# A minibinder on the strand edge of a YbaY family lipoprotein

The binder covers an exposed β-strand of its target, a YbaY family lipoprotein from Chromobacteriaceae, along with a neighbouring strand and nearby loops. This surface mixes free backbone hydrogen-bonding groups with hydrophobic and charged side chains. All structures and binding changes described here are computed, and none has been checked by experiment.

Target sequence: MMHDLARRLLIAGATVWLAACASTGHYQPATVSGQVISPVALPAATTAVQIRLLDVSRDGAPARLLAEQTLERPARFPAPFSLIYDRQAVKSDGHYQLEVEIFVDGQLRLQSPHAAPVDLSAAHPVAAIEVKMLGVK

Starting binder, 78 residues: SEEEEKKEMEEIIKRFEKLVKKYEEENGGNFEVERSAFRRFLRKLRKNTNFQIQLNIARLADGEPRYYLQLPPPEESQ

This is the structural model for those sequences.
Amino acid sequence: MMHDLARRLLIAGATVWLAACASTGHYQPATVSGQVISPVALPAATTAVQIRLLDVSRDGAPARLLAEQTLERPARFPAPFSLIYDRQAVKSDGHYQLEVEIFVDGQLRLQSPHAAPVDLSAAHPVAAIEVKMLGVK
Amino acid sequence: SEEEEKKEMEEIIKRFEKLVKKYEEENGGNFEVERSAFRRFLRKLRKNTNFQIQLNIARLADGEPRYYLQLPPPEESQ
Repeated sequence: MMHDLARRLLIAGATVWLAACASTGHYQPATVSGQVISPVALPAATTAVQIRLLDVSRDGAPARLLAEQTLERPARFPAPFSLIYDRQAVKSDGHYQLEVEIFVDGQLRLQSPHAAPVDLSAAHPVAAIEVKMLGVK
Repeated sequence: SEEEEKKEMEEIIKRFEKLVKKYEEENGGNFEVERSAFRRFLRKLRKNTNFQIQLNIARLADGEPRYYLQLPPPEESQ
């Protein structure tokens, strides 16, 4: 019976995350709060918003992904978010940016035209990120 | 039955929402899950749900991922 197996897997997964709350000692979760602003109305049922926090401290090196979050079918825009990242991965003299992409019907339709710098040394980092239709500056 | 699976999933998600809310209120922390649970919720959330649970991946300094389920922030978030 498939529903019994699925239920057991979900219950087992829930039990495991309760036990996994005993995290190893070097990880310090923190958050960046904010909202994603769209200049146009978007169909909620087929919209997904991807938010990425990037470490861009080293010029000429590829950006390092510190965290990402997907908002599936956001109820509204501005779409609020609270992105979880590891404070231990952040250096006080580092440079960090947020990038946002919005997919509609599985296709990239909007993105932030410029990465938005974020100050992760602040007690409560916040950001407001406006996206633009592709091909618009 | 398919209807029973929907009811069970809705009950589990409601429990998660209550647990996440309670955990965040009491600990100021985030509700971590194992990768397999994260992927199962992502698959269910994409297919047939009105739940507004947000899916977050944080990467530790050594590159190891940590997976979280969250409720959307309240509208008072600026």

At the start, Leu55, Ile57 and Arg59 in the binder's first strand pair through their backbones with target Thr70, Glu68 and Leu66. The binder's second helix reaches target Glu72, and its second strand touches target Tyr27 and Ile84. Mutations always refer to the binder, and each mutant is built on the running best, initially this design.

## 1. E32D/R59Y/A61Q/Y68V

The predicted outcome of E32D/R59Y/A61Q/Y68V for engagement of the target is a loss. In the starting binder, helix residue Glu32 only grazes the target, strand residue Arg59 forms a salt bridge with target Glu68, and loop residue Ala61 rests on target Ala89. Binder Tyr68, in the second strand, hydrogen-bonds to target Tyr27 and packs against it and Ile84.

Tyrosine cannot make that salt bridge, and valine lacks the ring and hydroxyl. The mutant has no reliable pose, however, so no single cause can be identified. The starting design stays.

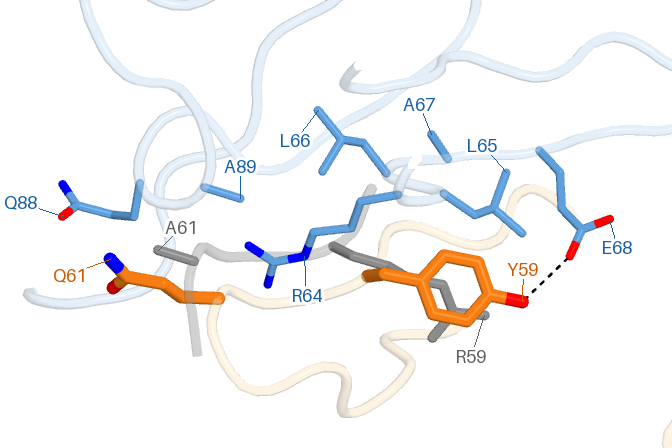
R59Y and A61Q near target Leu65, Leu66, Glu68 and Ala89, with old side chains gray, new ones orange and target residues blue. Here and below, any dashes link polar atoms that lie close in one sampled model; the text counts only contacts that most of the models share.

## 2. F51W/R66H

F51W/R66H yields a binder predicted to grip the target much less firmly than the running best. Binder Phe51 sits in a loop with no stable target contact, while second-strand Arg66 lies against target Tyr27. Histidine is shorter and mostly neutral, so it may replace arginine poorly, but the complex is too uncertain to show this. Neither mutation is kept.

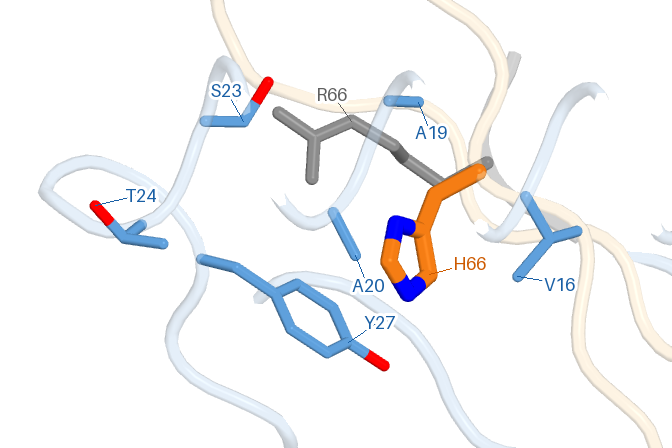
R66H with target Ser23, Thr24 and Tyr27.

## 3. E32W/R40V

Owing to E32W/R40V, the modelled complex weakens sharply. Both positions are in the binder's second helix, where Glu32 brushes target Ala20 and Ser23 and Arg40 has no lasting target contact. Replacing charged helix residues with hydrophobic ones might disturb the binder itself. The old contacts do not explain the loss, no dependable new pose emerges, and the pair is dropped.

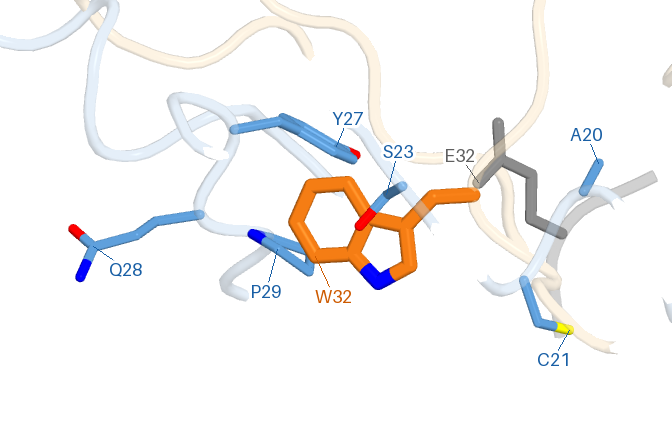
E32W laid onto the earlier design's pose, with target Ala20, Ser23 and Tyr27.

## 4. E32I/L55T

Introducing E32I/L55T into the binder keeps its predicted affinity about the same. Binder Ile32 has no persistent target contact, and Thr55 retains the first strand's backbone bond to target Thr70, which needs no particular side chain. The pose shifts, and binder Gln54 and Gln70 lose hydrogen bonds to the target backbone at little apparent net cost. The running best is unchanged.

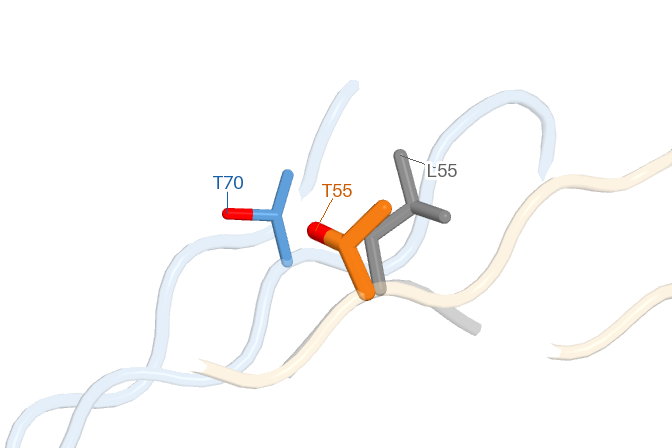
L55T beside target Thr70.

## 5. E25R/Q52S

E25R/Q52S is predicted to improve binding. Binder position 25, in the first helix, has no steady target contact with either charge. In the loop before the binder's first strand, Gln52 only skims the target, whereas Ser52 hydrogen-bonds to the backbone of target Glu72 and Arg73. Binder Ile53 also comes to pack on target Glu72.

A short hydroxyl side chain plausibly lets this loop settle closer, although serine is not tested alone. The mutant becomes the running best.

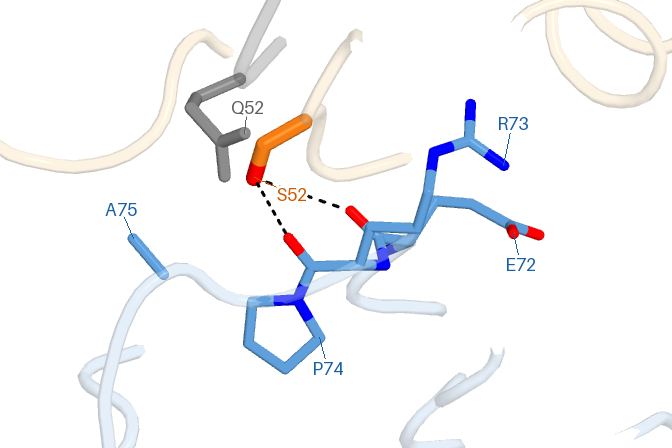
Q52S with target Glu72, Arg73, Pro74 and Ala75.

## 6. V33K/Q54E

For V33K/Q54E, the model expects binding to rise substantially. Binder position 33, in the second helix, makes no stable target contact before or after. In the first strand, Glu54 keeps the packing on target Leu71 but loses the contacts Gln54 made with target Gln69 and Pro80.

The pose shifts. Binder Phe31 and Arg35 now pack on target Leu65, and Arg35 forms a salt bridge with target Glu68, while binder Asn30, Leu45 and Ser52 give up some contacts. The gain may come from this new seating of the helix, which either mutation could promote. Both are carried forward.

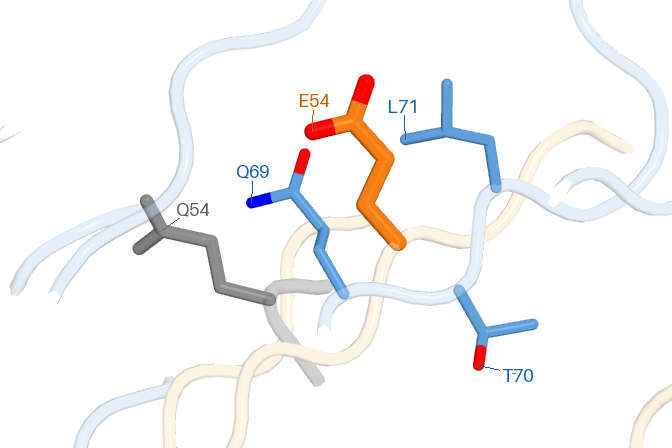
Q54E with target Gln69, Thr70 and Leu71, the old binder laid onto the new pose.

## 7. F16Y/R35Q

For engagement of the target, the computed outcome of F16Y/R35Q is a large loss. Binder Phe16, in the first helix, packs on target Ala14, and Arg35 supplies the second helix's contacts with target Leu65 and Glu68. Glutamine removes the charge needed for the salt bridge, and tyrosine adds a hydroxyl at a nonpolar contact. Either could matter, and no trustworthy pose separates them. The running best stands.

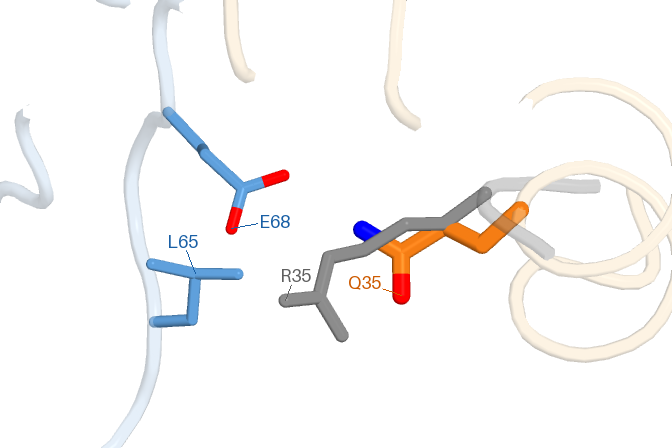
R35Q laid onto the earlier design's pose, with target Leu65 and Glu68.

## 8. R59I/R66M

Compared with the running best, R59I/R66M gives a binder expected to hold the target far less firmly. Binder Arg59 packs on target Arg64 and Leu66, despite sharing the former's charge, and hydrogen-bonds to the backbone of target Leu65. Ile59 keeps only the packing and backbone pairing with target Leu66.

In a shifted pose, binder Met66 touches target Leu10, Ala12 and Trp17 as well as Tyr27, so broader hydrophobic contact is no guarantee of a gain. This second loss involving binder Arg66 hints that the arginine matters. Both mutations are discarded.

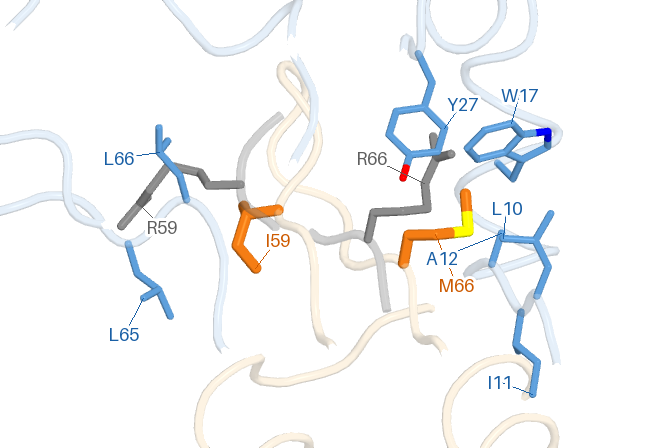
R66M and R59I with target Leu10, Ala12, Trp17, Tyr27, Leu65 and Leu66.

## 9. F31M/R59A

With F31M/R59A, the complex is predicted to weaken. Binder Met31 packs on target Leu65 as Phe31 did, though a flexible chain replaces the ring. Binder Ala59 still pairs with and touches target Leu66, but loses the contacts with target Arg64 and Leu65, and the pose moves. Removing the charge repulsion may not compensate for thinner packing. Neither change is retained.

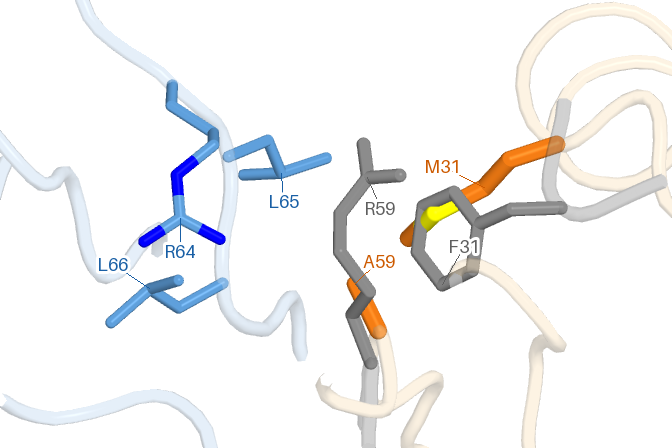
R59A and F31M with target Arg64, Leu65 and Leu66.

## 10. R39L/R59L

Introducing R39L/R59L raises the binder's predicted affinity. In its second helix, Arg39 trades a salt bridge with target Glu68 for leucine packing on target Thr70. Binder Leu59 keeps the strand pairing, removes the positive charge beside target Arg64, and packs on both target Leu65 and Leu66. As the pose shifts, binder Arg35 leaves target Leu65 and binder Thr49 loses a hydrogen bond to target Arg73.

Isoleucine and alanine at position 59 packed only on Leu66, so leucine's shape may suit this patch better, though each came with a different partner mutation. This mutant is the new running best.

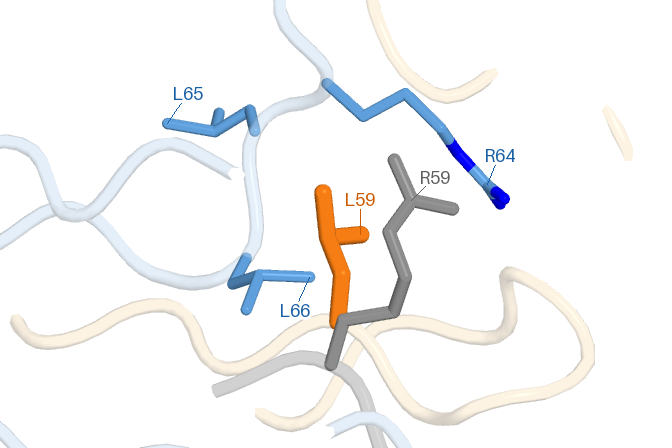
R59L with target Arg64, Leu65 and Leu66.

## 11. E54D/L69I

E54D/L69I greatly weakens predicted binding. Binder Asp54 still touches target Leu71, and second-strand position 69 has no steady target contact with either side chain. In the altered pose, binder Thr49 loses its backbone bond to target Arg73, and binder Arg46 approaches that same positive residue.

Aspartate is shorter than glutamate and less favourable in strands, so charge alone may not suffice at position 54. Ile69 could also alter the binder's own packing. The pair is set aside.

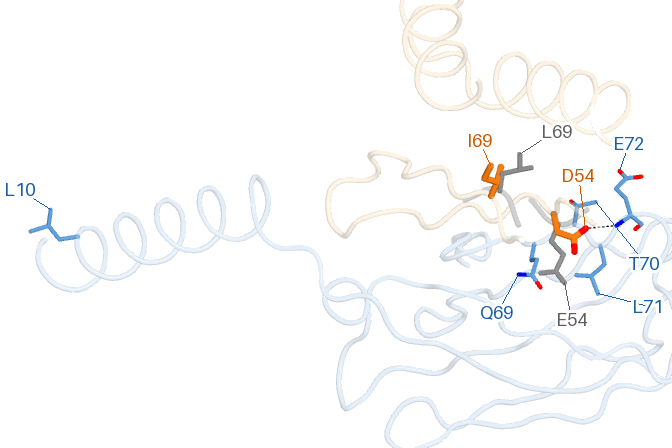
E54D and L69I with target Leu10, Gln69, Thr70, Leu71 and Glu72.

## 12. E17D/Q70K

For E17D/Q70K, the model expects binding to hold roughly level. The binder's first helix loses the salt bridge from Glu17 to target Arg7, and its second strand loses the packing of Gln70 on target Trp17. Neither replacement finds a stable partner, and the pose shifts. These contacts near the target's N-terminus appear dispensable. The running best remains.

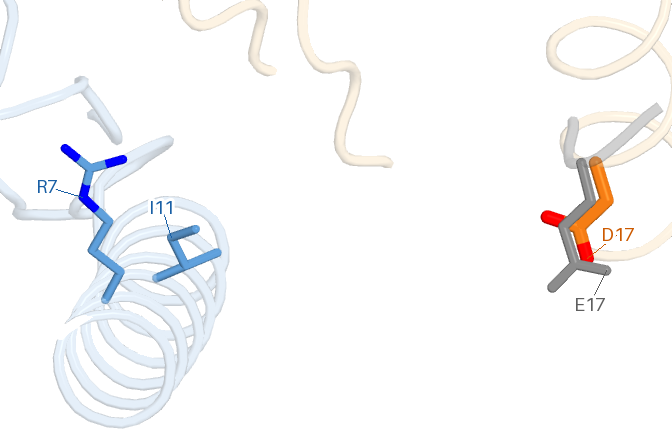
E17D with target Arg7 and Ile11.

## 13. E17D/L42I/F51W/A58V

The predicted result of E17D/L42I/F51W/A58V is better engagement of the target. Binder Asp17 again forgoes the salt bridge, and helix residue Ile42 keeps leucine's packing on target Thr70 and Glu72. Binder Trp51 makes a backbone hydrogen bond to target Arg73, which Phe51 only brushed. In the first strand, Ala58 touched only target Tyr85, whereas Val58 also reaches target Tyr27, Ile84 and Asp86.

With a shift in pose, binder Arg46 gains contacts with target Ala45, Thr46 and Arg73, while binder Asn56 loses its hydrogen bond to target Gln69. Valine suits strands and plausibly fills spare room, but the credit is shared. Tryptophan's presence here also points toward R66H as the problem in mutant 2. All four mutations are carried forward.

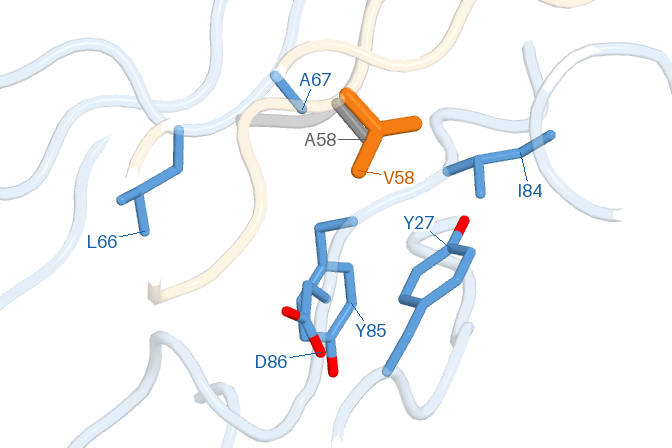
A58V with target Tyr27, Ile84, Tyr85 and Asp86.

## 14. N50G/A61G

N50G/A61G produces a binder predicted to grip far more loosely than the running best. Binder Gly50 loses asparagine's faint contact with target Arg73. Binder Gly61 keeps a backbone bond to target Asp86 but loses alanine's packing on target Gln88 and Ala89.

The pose changes, and despite new contacts elsewhere, including a salt bridge from binder Arg43 to target Glu72, binder Leu39 and Ile42 leave target Thr70. Glycines may loosen the loops at both ends of the pairing strand. Neither is kept.

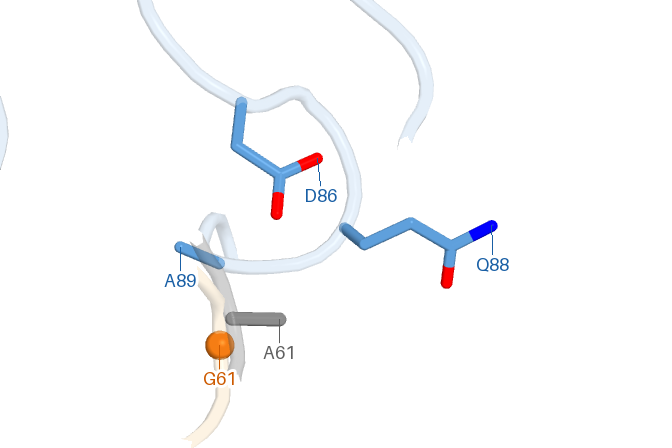
A61G with target Asp86, Gln88 and Ala89.

## 15. I57M/L60D

The modelled complex weakens owing to I57M/L60D, both in the binder's first strand. Met57 preserves the backbone pairing with target Glu68. Asp60 touches target Tyr27 as leucine did, but also puts a negative charge against target Asp86, a likely source of repulsion. In the shifted pose, binder Leu59 stops packing on target Leu66 and binder Arg46 leaves target Thr46. The running best is retained.

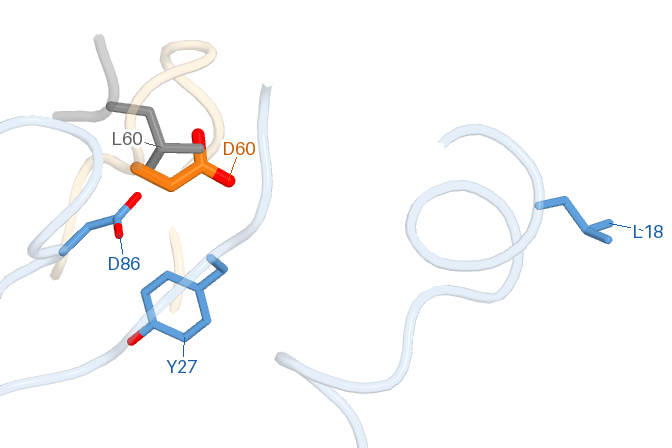
L60D with target Leu18, Tyr27 and Asp86.

## 16. I57M/R66H

Introducing I57M/R66H sharply lowers the expected affinity. Binder Met57 again keeps its backbone bond, and His66 packs on target Arg7 and Tyr27, where Arg66 now only grazes Tyr27. Elsewhere, binder Arg35 loses a hydrogen bond to target Gln50, and binder Leu59 loses its packing on target Leu65.

Every mutant replacing binder Arg66 fares much worse, which its light target contact does not explain. Both Met57 mutants also disturb binder Leu59, suggesting that β-branched isoleucine steadies the strand. The pair is not adopted.

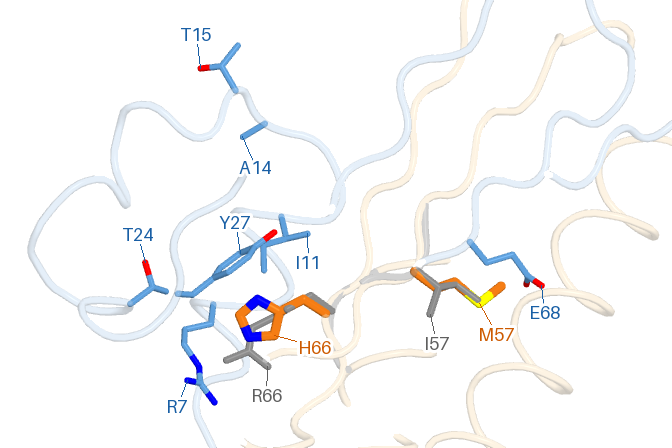
R66H and I57M with target Arg7, Tyr27 and Glu68.

## 17. L39D/A61N

L39D/A61N is predicted to weaken binding. Binder Asn61 retains alanine's contacts with target Asp86, Gln88 and Ala89, but Asp39 loses leucine's packing on target Thr70. Binder Ile42 also leaves that threonine, and binder Arg46 stops packing on target Arg73. A short, charged side chain probably seats the helix less well, though Asn61 may contribute. The running best is unchanged.

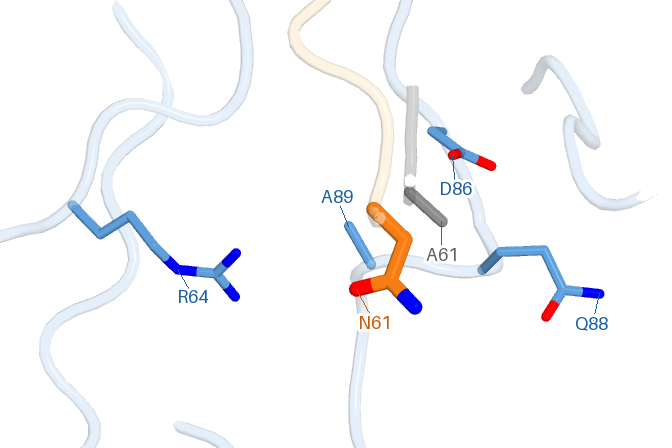
A61N with target Arg64, Asp86, Gln88 and Ala89.

## What this target wants

The best design overall is mutant 13, carrying E17D/E25R/V33K/R39L/L42I/F51W/Q52S/Q54E/A58V/R59L. It has a confidently modelled interface and is predicted to bind far better than the start.

Final sequence: SEEEEKKEMEEIIKRFDKLVKKYERENGGNFEKERSAFLRFIRKLRKNTNWSIELNIVLLADGEPRYYLQLPPPEESQ

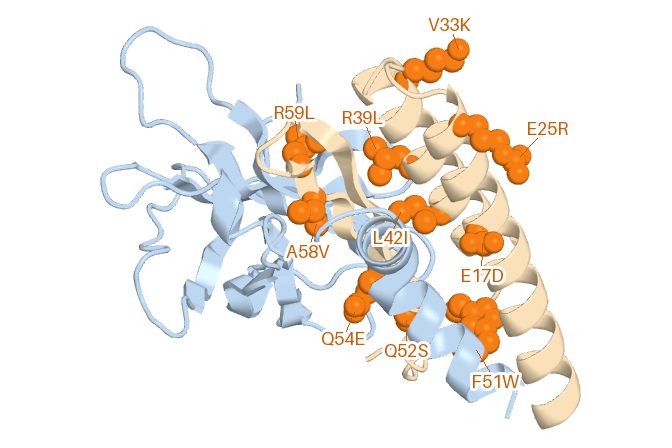
The final complex, with the target pale blue, the binder pale orange and side chains that differ from the start as orange spheres.

The predictions favor a binder strand whose positions 53, 55, 57 and 59 pair with target Glu72, Thr70, Glu68 and Leu66. Along it they favor glutamate at 54 against target Leu71, isoleucine at 57, valine at 58 against target Ile84 and Tyr85, and leucine at 59 over target Leu65 and Leu66. In the flanking loops, they favor binder Ser52 beside the backbone of target Arg73 and a compact Ala61 against target Gln88 and Ala89.

On the binder's second helix, the favored pattern is hydrophobic Phe31 on target Leu65, hydrophobic Leu39 and Ile42 on target Thr70, and positive Arg35 and Arg46 opposite target Glu68 and Glu72. In the second strand, the predictions support keeping Arg66, along with Tyr68 against target Tyr27 and Ile84.

They disfavor aspartate at binder positions 39, 54 and 60, methionine at 57, glycines in the flanking loops, and loss of the arginines at 35 and 66. Because every mutant combines changes, these preferences remain inferences about individual residues.